Designing a minibinder for a bacterial N-acetyltransferase family protein

How does a small protein hold on to a surface whose charge changes from place to place? This site on a bacterial N-acetyltransferase family protein has a helix bearing aspartates, loops rich in arginine, and some alanine, proline and tyrosine among them. Charged groups are comfortable in water, so a binder has to compensate for any water it displaces.

Target sequence: MTVRDAVEADAQAIARIHNQGIEERTATFETEPRTAGDISALLGDRRGRYPMVVAEQGGKVIAWAGISPYRARRCYEGVAEVSVYTDRSHRRSGAGRAVIEELLRQSEARGFWKLVSRMFPENDPSRALCRSLGFREVGIYRRHARLDGAWKDCIIVEKLLGKAAVP

Starting binder sequence: GFDLPPGMENVEEVTRLLARAFRRAAGGGPVSEAVVRRVSAEFFPVARRNGFAPEVIEIIIRRATRLARR

In silico complex, binder last:
């Protein structure tokens, strides 16, 4: 298994994996599938400061992770939101851990001092993975959004990087 | 100039606001490169004055352009 920067040729595989998360209703509030074109545009936006990486096994992309701006104001410039998606057939392969680990390294190297993420409280595998990688569960927003007509709670997690992680 | 609501800093919200501005400037026609350049030239300094990071402003402009052209 190899972890590397995402490239344009990965757009279709990334869309496929992301859309599994949409279909399952376990990873995102999005309800409409993304196209390869949507991912290509995202890759163009993320060049330079906001890395996007993939895990590849046997010539196949099996996971992706990326960061995006947290908020527009400069005071948040070192805070980014992280997303990770793993192909449903490879969720026990360590691919999700591998892409997050690489993303943490690249984020720190680019001067980010905090990564944040949001997830559903029932997503035990992602919560356990985040804890094992040093993310702290900040708290739960209760009834924070609606998905398919039902209220959803939202757990916020955070990880400090670089100098911000040192007391 | 461009009117940015006080306290608005959510990237997706600003993107939607800018996309609507592109569509309004196009007046029902295509969102041309000329429209994008003109409105973005008004947006950029307002966003900077409101404390937005330059690289995030560029991301917002690109995303808003794609959104407005759908």
């Amino acid at each position: 298994m190899t972890v590397r920067d995402a490239v344009e040729a990965d757009a279709q595989a990334i869309a496929r994996i992301h859309n599994q998360g949409i279909e399952e209703r376990t990873a995102t509030f999005e309800t409409e599938p993304r196209t390869a074109g949507d991912i290509s545009a995202l890759l163009g936006d993320r060049r330079g400061r906001y890395p996007m990486v993939v895990a590849e096994q046997g010539g196949k992309v099996i996971a992706w992770a990326g960061i995006s701006p947290y908020r527009a104001r400069r005071c948040y410039e070192g805070v980014a939101e992280v997303s990770v998606y793993t192909d449903r057939s490879h969720r026990r392969s360590g691919a999700g851990r591998a892409v997050i680990e690489e993303l943490l390294r690249q984020s720190e190297a680019r001067g980010f001092w905090k990564l944040v993420s949001r997830m559903f409280p029932e997503n035990d595998p992602s919560r356990a993975l985040c804890r094992s990688l040093g993310f702290r569960e900040v708290g739960i927003y209760r009834r924070h959004a609606r998905l398919d007509g039902a209220w959803k709670d939202c757990i916020i997690v955070e990880k400090l990087l670089g100098k911000a992680a040192v007391p | 100039g461009f009117d940015l609501p006080p306290g608005m800093e959510n990237v997706e919200e600003v993107t939607r606001l800018l996309a609507r501005a592109f569509r309004r400037a196009a007046g029902g026609g295509p969102v041309s490169e000329a429209v994008v350049r003109r409105v973005s030239a008004e947006f950029f300094p307002v966003a900077r004055r409101n404390g937005f990071a330059p690289e995030v402003i560029e991301i917002i402009i690109r995303r808003a352009t794609r959104l407005a052209r759908r």

Every structure here is computed, and each effect on binding is inferred from how the modelled interface scores rather than measured. Each variant is made from the working design, the best one so far, and compared with it.

1. What happens with M to W at position 8, where a binder loop methionine only grazes target R73? The predicted effect is strongly negative, and the variant has no reliable placement on the target. So slight a contact does not explain so large a loss.

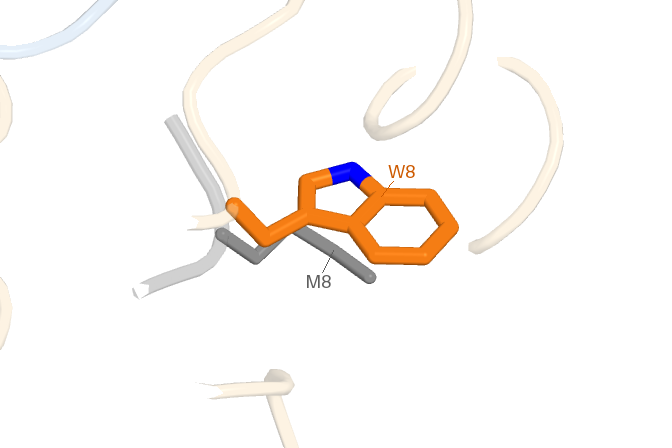
M to W at position 8, with the old side chain gray and the new one orange; target residues, blue in close-ups, are too distant to be drawn here. These views use one predicted model apiece and draw its polar contacts as dashes; a bond that most other predictions lack is treated as absent in the text.

2. Binder loop residue F52 rests against target A72 and R73, so what does F to M at position 52 do? This variant is expected to be a much weaker binder, and its bound arrangement is uncertain. Methionine is also nonpolar, which suggests that the ring's size or rigidity matters.

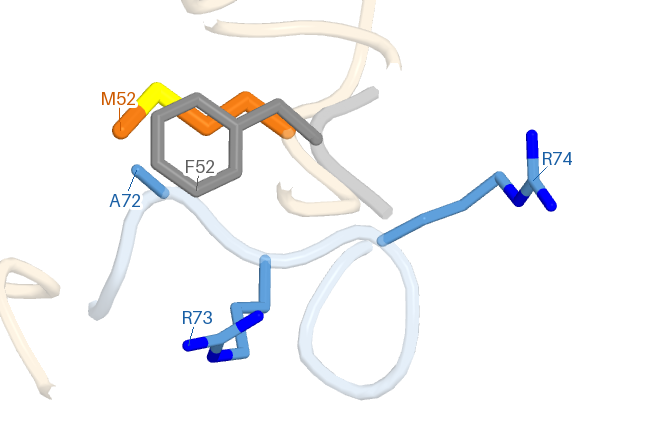
F to M at position 52, with target A72, R73 and R74.

3. On the binder's third helix, R66 lies against target A41. How does R to D at position 66 fare? It is inferior by the score, with no trustworthy geometry to inspect. One possible cause is repulsion between the new carboxylate and the acidic target helix.

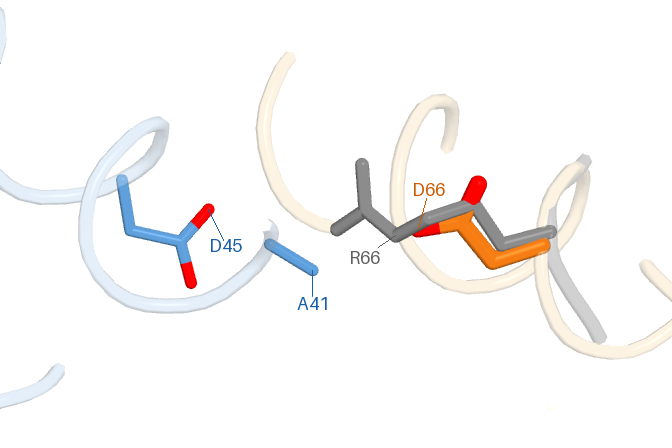
R to D at position 66, with target A41 and D45.

4. One helical turn away, binder R62 forms a salt bridge, a pairing of opposite charges, with target D45. What follows from R to F at position 62? The result is a poorer predicted binder whose position is unresolved. Phenylalanine cannot pair with aspartate, which probably contributes.

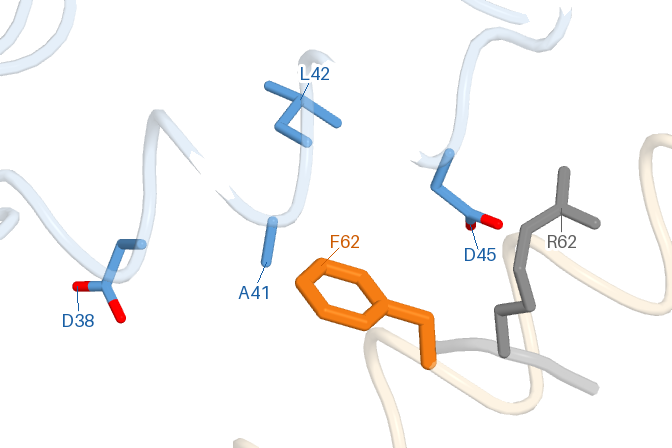
R to F at position 62, with target D38, A41, L42 and D45.

5. What about R to I at position 66, which swaps the arginine against target A41 for a branched hydrocarbon? The predicted effect is neutral, and the replacement is not kept. I66 still meets A41, while binder R62 gains contact with target G44. Nonpolar contact seems able to stand in for arginine here.

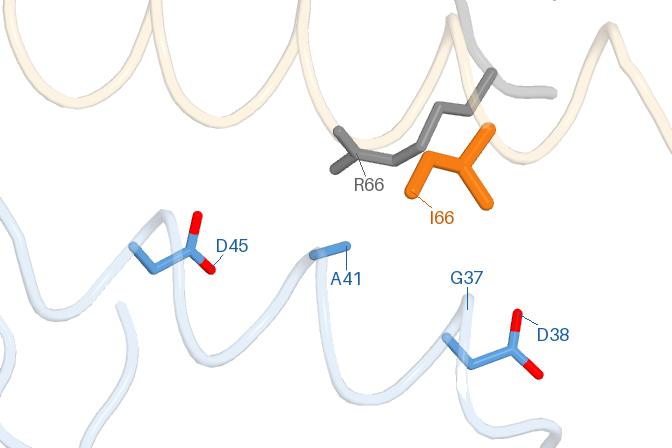
R to I at position 66, with target G37, D38, A41 and D45.

6. In the third helix, binder E55 pairs with target R49. What does E to F at position 55 change? The two designs are about level by the score, so E55 stays. F55 leans on R49, and packing a ring against arginine may roughly repay the lost salt bridge.

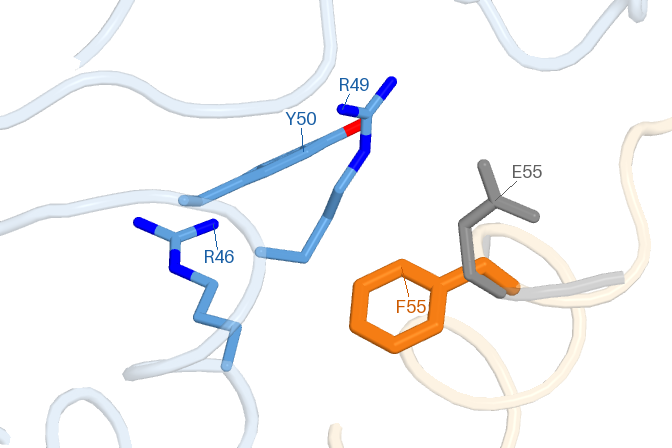
E to F at position 55, with target R46, R49 and Y50.

7. How does M to E at position 8 turn out, putting an acid where methionine brushes target R73? It gives a far poorer predicted binder with no dependable bound structure. Since tryptophan also does badly, methionine may help shape the binder's own loop, though the interface contacts cannot confirm this.

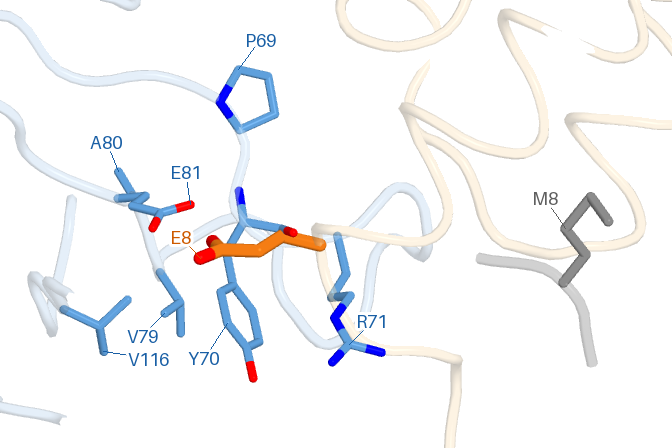
M to E at position 8, overlaid on the earlier design's pose, with target residues including P69, Y70, R71 and E81.

8. Binder I60, in the third helix, scarcely reaches target A72. What is the effect of I to Y at position 60? The variant is far inferior by the score and cannot be placed with confidence. The old contact explains little; perhaps the bulky ring disturbs the binder's own packing.

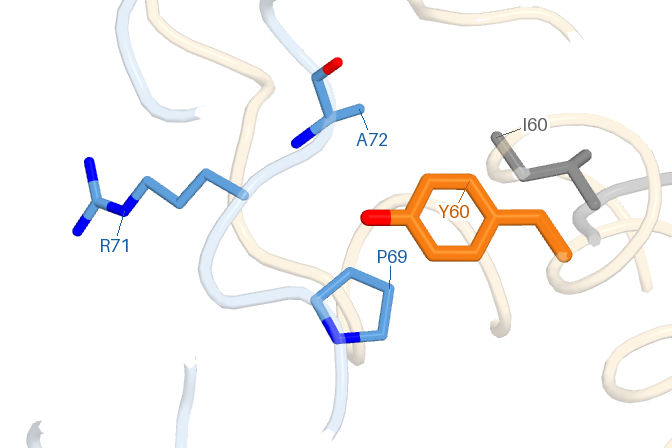
I to Y at position 60, with target P69, R71 and A72.

9. What comes of R to K at position 62, which keeps a positive charge where arginine pairs with target D45? The predicted effect is negative, and no clear binding mode emerges. Charge alone appears insufficient, possibly because arginine's broad, flat tip offers hydrogen bond geometry that lysine lacks.

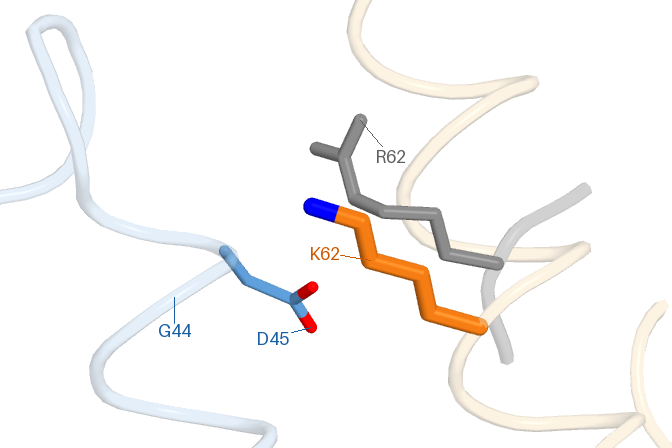
R to K at position 62, with target G44 and D45.

10. With arginine still lying against target A41, how does R to H at position 66 compare? This variant is expected to be a stronger binder and becomes the working design. H66 nestles against target G37, D38 and A41 and hydrogen bonds to D38, while binder R62 gains contact with target G44. The compact ring probably helps by combining packing with a polar bond, since the G44 contact also appears with isoleucine, without benefit.

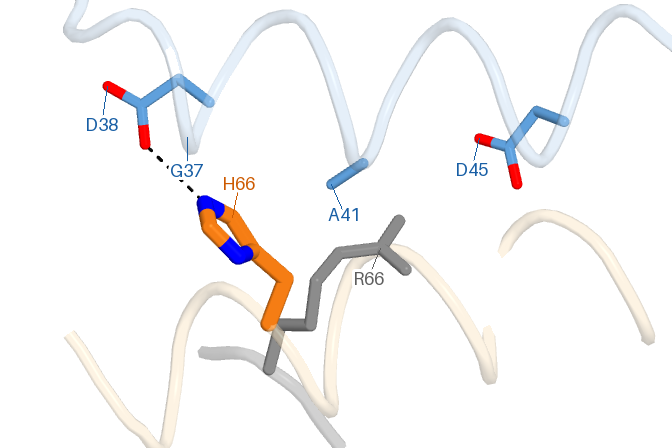
R to H at position 66, with target G37, D38, A41 and D45.

11. Binder loop residue N10 makes only glancing contact with target R71. What does N to W at position 10 bring? A weaker binder is predicted, although W10 lies against both target Y70 and R71. The added contact does not account for the result, and shows that touching more of the target need not help.

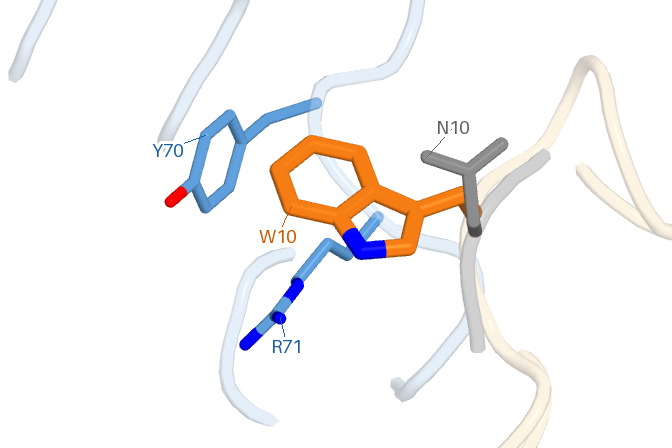
N to W at position 10, with target Y70 and R71.

12. Binder R62 now touches target G44 besides pairing with D45. Where does R to Q at position 62 lead? The variant is inferior by the score. Q62 hydrogen bonds to the backbone of target A41 in place of those contacts, and binder E55 loses its salt bridge to target R49. Together with phenylalanine and lysine, this points to a specific preference for arginine opposite D45.

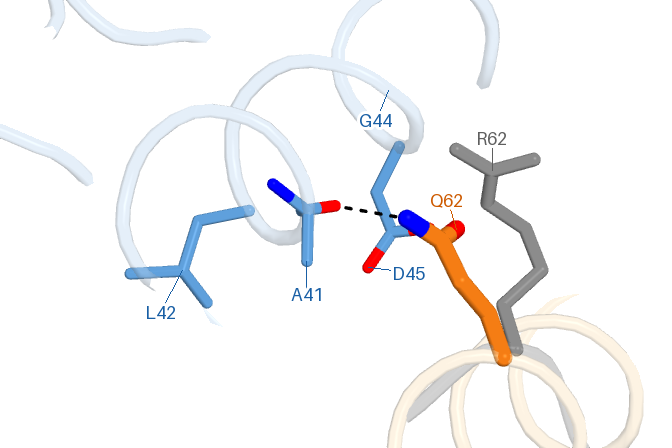
R to Q at position 62, with target A41, L42, G44 and D45.

13. In a binder loop, G51 shares a backbone-to-backbone hydrogen bond with target R74. What results from G to D at position 51? The predicted effect is positive, and D51 joins H66 in the working design. The backbone bond remains, the new carboxylate forms a salt bridge with R74, and binder E55 gains contact with target Y50. Negative charge probably suits this arginine-rich stretch.

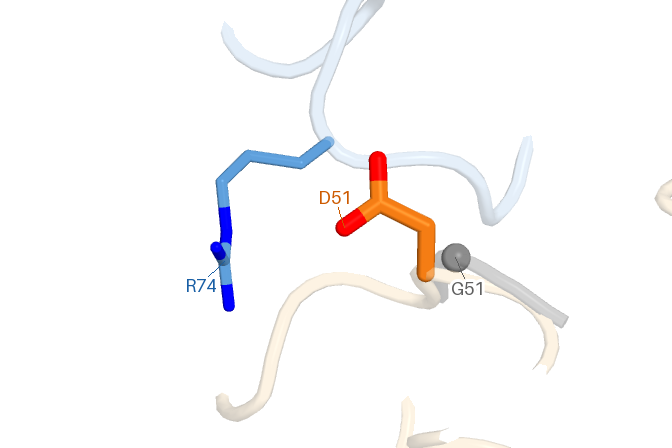
G to D at position 51, with target R74.

14. Binder V56, in the third helix, sits against target P69 and A72. How is V to D at position 56 received? Much weaker binding is expected, and the model offers no convincing complex. Those nonpolar partners probably cannot compensate a carboxylate for the water it would shed.

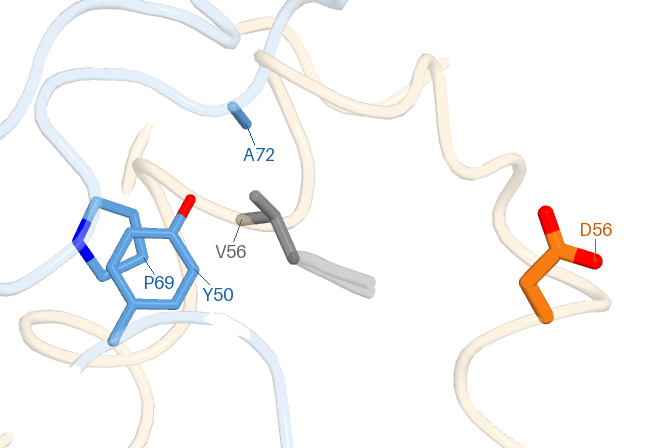
V to D at position 56, overlaid on the earlier design's pose, with target Y50, P69 and A72.

15. In the working design, loop residue E9 touches and forms salt bridges with target R71 and R73, and its backbone bonds to that of target A72. What does E to K at position 9 do? The predicted effect is strongly negative. K9 keeps only the packing against R73, bringing like charges together. Binder D51 loses its salt bridge to target R74, although binder A53 gains contact there. Trading attraction for repulsion is the likely cause.

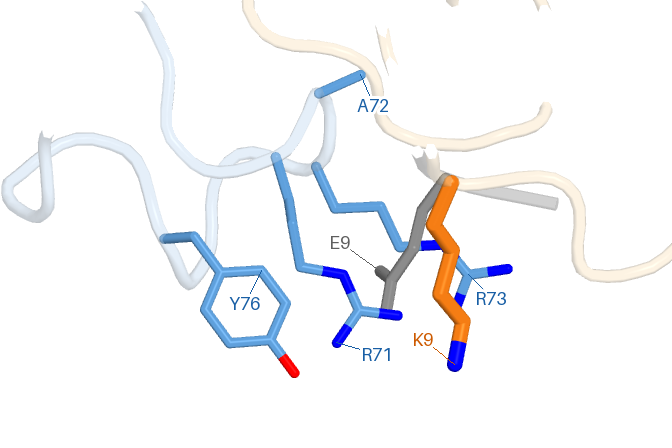
E to K at position 9, with target R71, A72, R73 and Y76.

16. From the third helix, binder I59 contacts target D45, Y50 and P69. Does I to F at position 59 make a difference? Predicted binding is essentially unchanged, so I59 stays. F59 keeps Y50 and P69 but not D45. Elsewhere, binder E55 and R62 stop touching target Y50 and G44 respectively, and binder R63 loses its salt bridge to D45. The ring seems to fit, with any benefit perhaps offset by these losses.

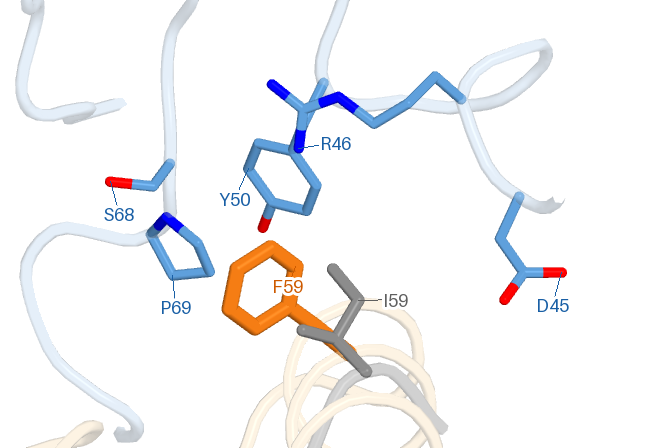
I to F at position 59, with target D45, R46, Y50, S68 and P69.

17. What about E to D at position 9, which shortens the acid paired with target R71 and R73? The variant is superior by the score, and D9 is carried forward. It retains the packing, the salt bridges and the backbone bond to target A72, while binder R62 gains packing against target D45. Such similar contacts leave the gain largely unexplained, though a shorter side chain may give up less freedom on binding.

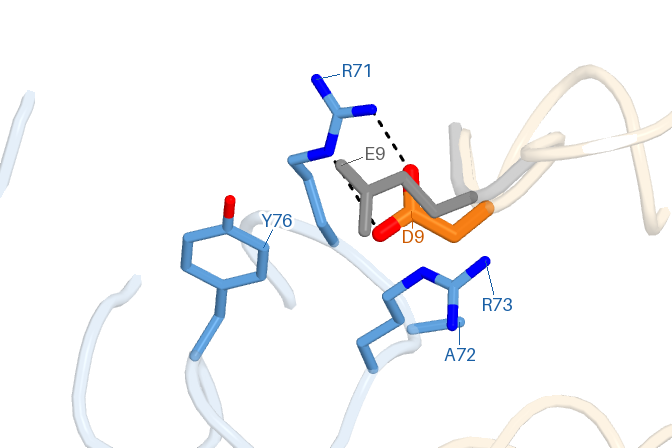
E to D at position 9, with target R71, A72, R73 and Y76.

18. Binder H66 hydrogen bonds to target D38 and rests on A41. How does H to M at position 66 fare? It yields a much poorer predicted binder with no secure placement, so H66 stays. Losing the bond to D38 probably contributes, but cannot be the whole reason, since isoleucine also lacks it and holds its place on the target.

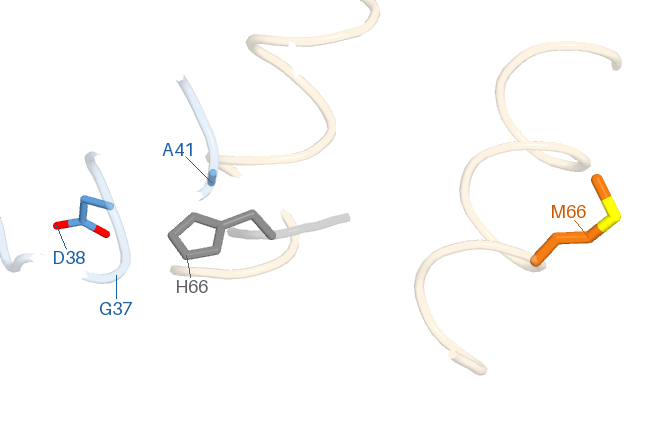
H to M at position 66, overlaid on the earlier design's pose, with target G37, D38 and A41.

The best design overall is variant 17, which combines E to D at position 9, G to D at position 51 and R to H at position 66. It is a far better predicted binder than the start, and its interface is modelled with confidence.

Final binder sequence: GFDLPPGMDNVEEVTRLLARAFRRAAGGGPVSEAVVRRVSAEFFPVARRNDFAPEVIEIIIRRATHLARR

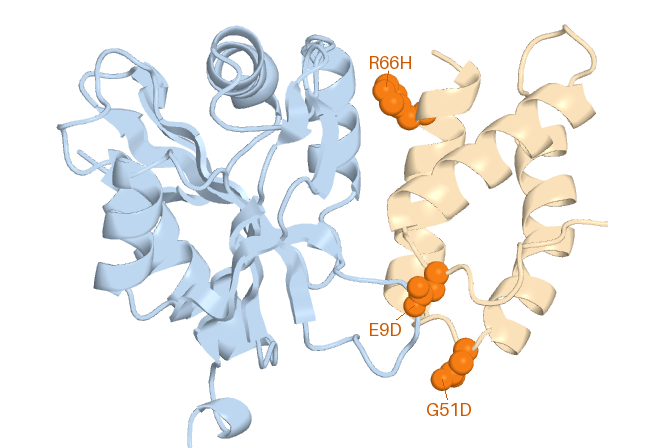
The whole final complex, with the target pale blue, the binder pale orange and the side chains that differ from the start as orange spheres.

Along the target's R71 to R74 loop, the predictions favor acidic side chains supported by backbone hydrogen bonds from binder positions 9, 51 and 53. Aspartate is preferred at position 9, paired with target R71 and R73, and at position 51, although its salt bridge to R74 is absent from the final model. Over target Y50, P69 and A72, they favor nonpolar binder residues: F52, V56, and either isoleucine or phenylalanine at position 59. Against the acidic helix, they favor binder R62 opposite target D45 and binder H66 beside target D38 and A41. Position 55 accepts either glutamate or phenylalanine next to target R49.

The predictions argue against positive charge at binder position 9, aspartate at 56 or 66, methionine at 52 or 66, and replacing R62 even with lysine. They also favor keeping binder M8, N10 and I60, which hardly touch the target yet tolerate none of the replacements tried.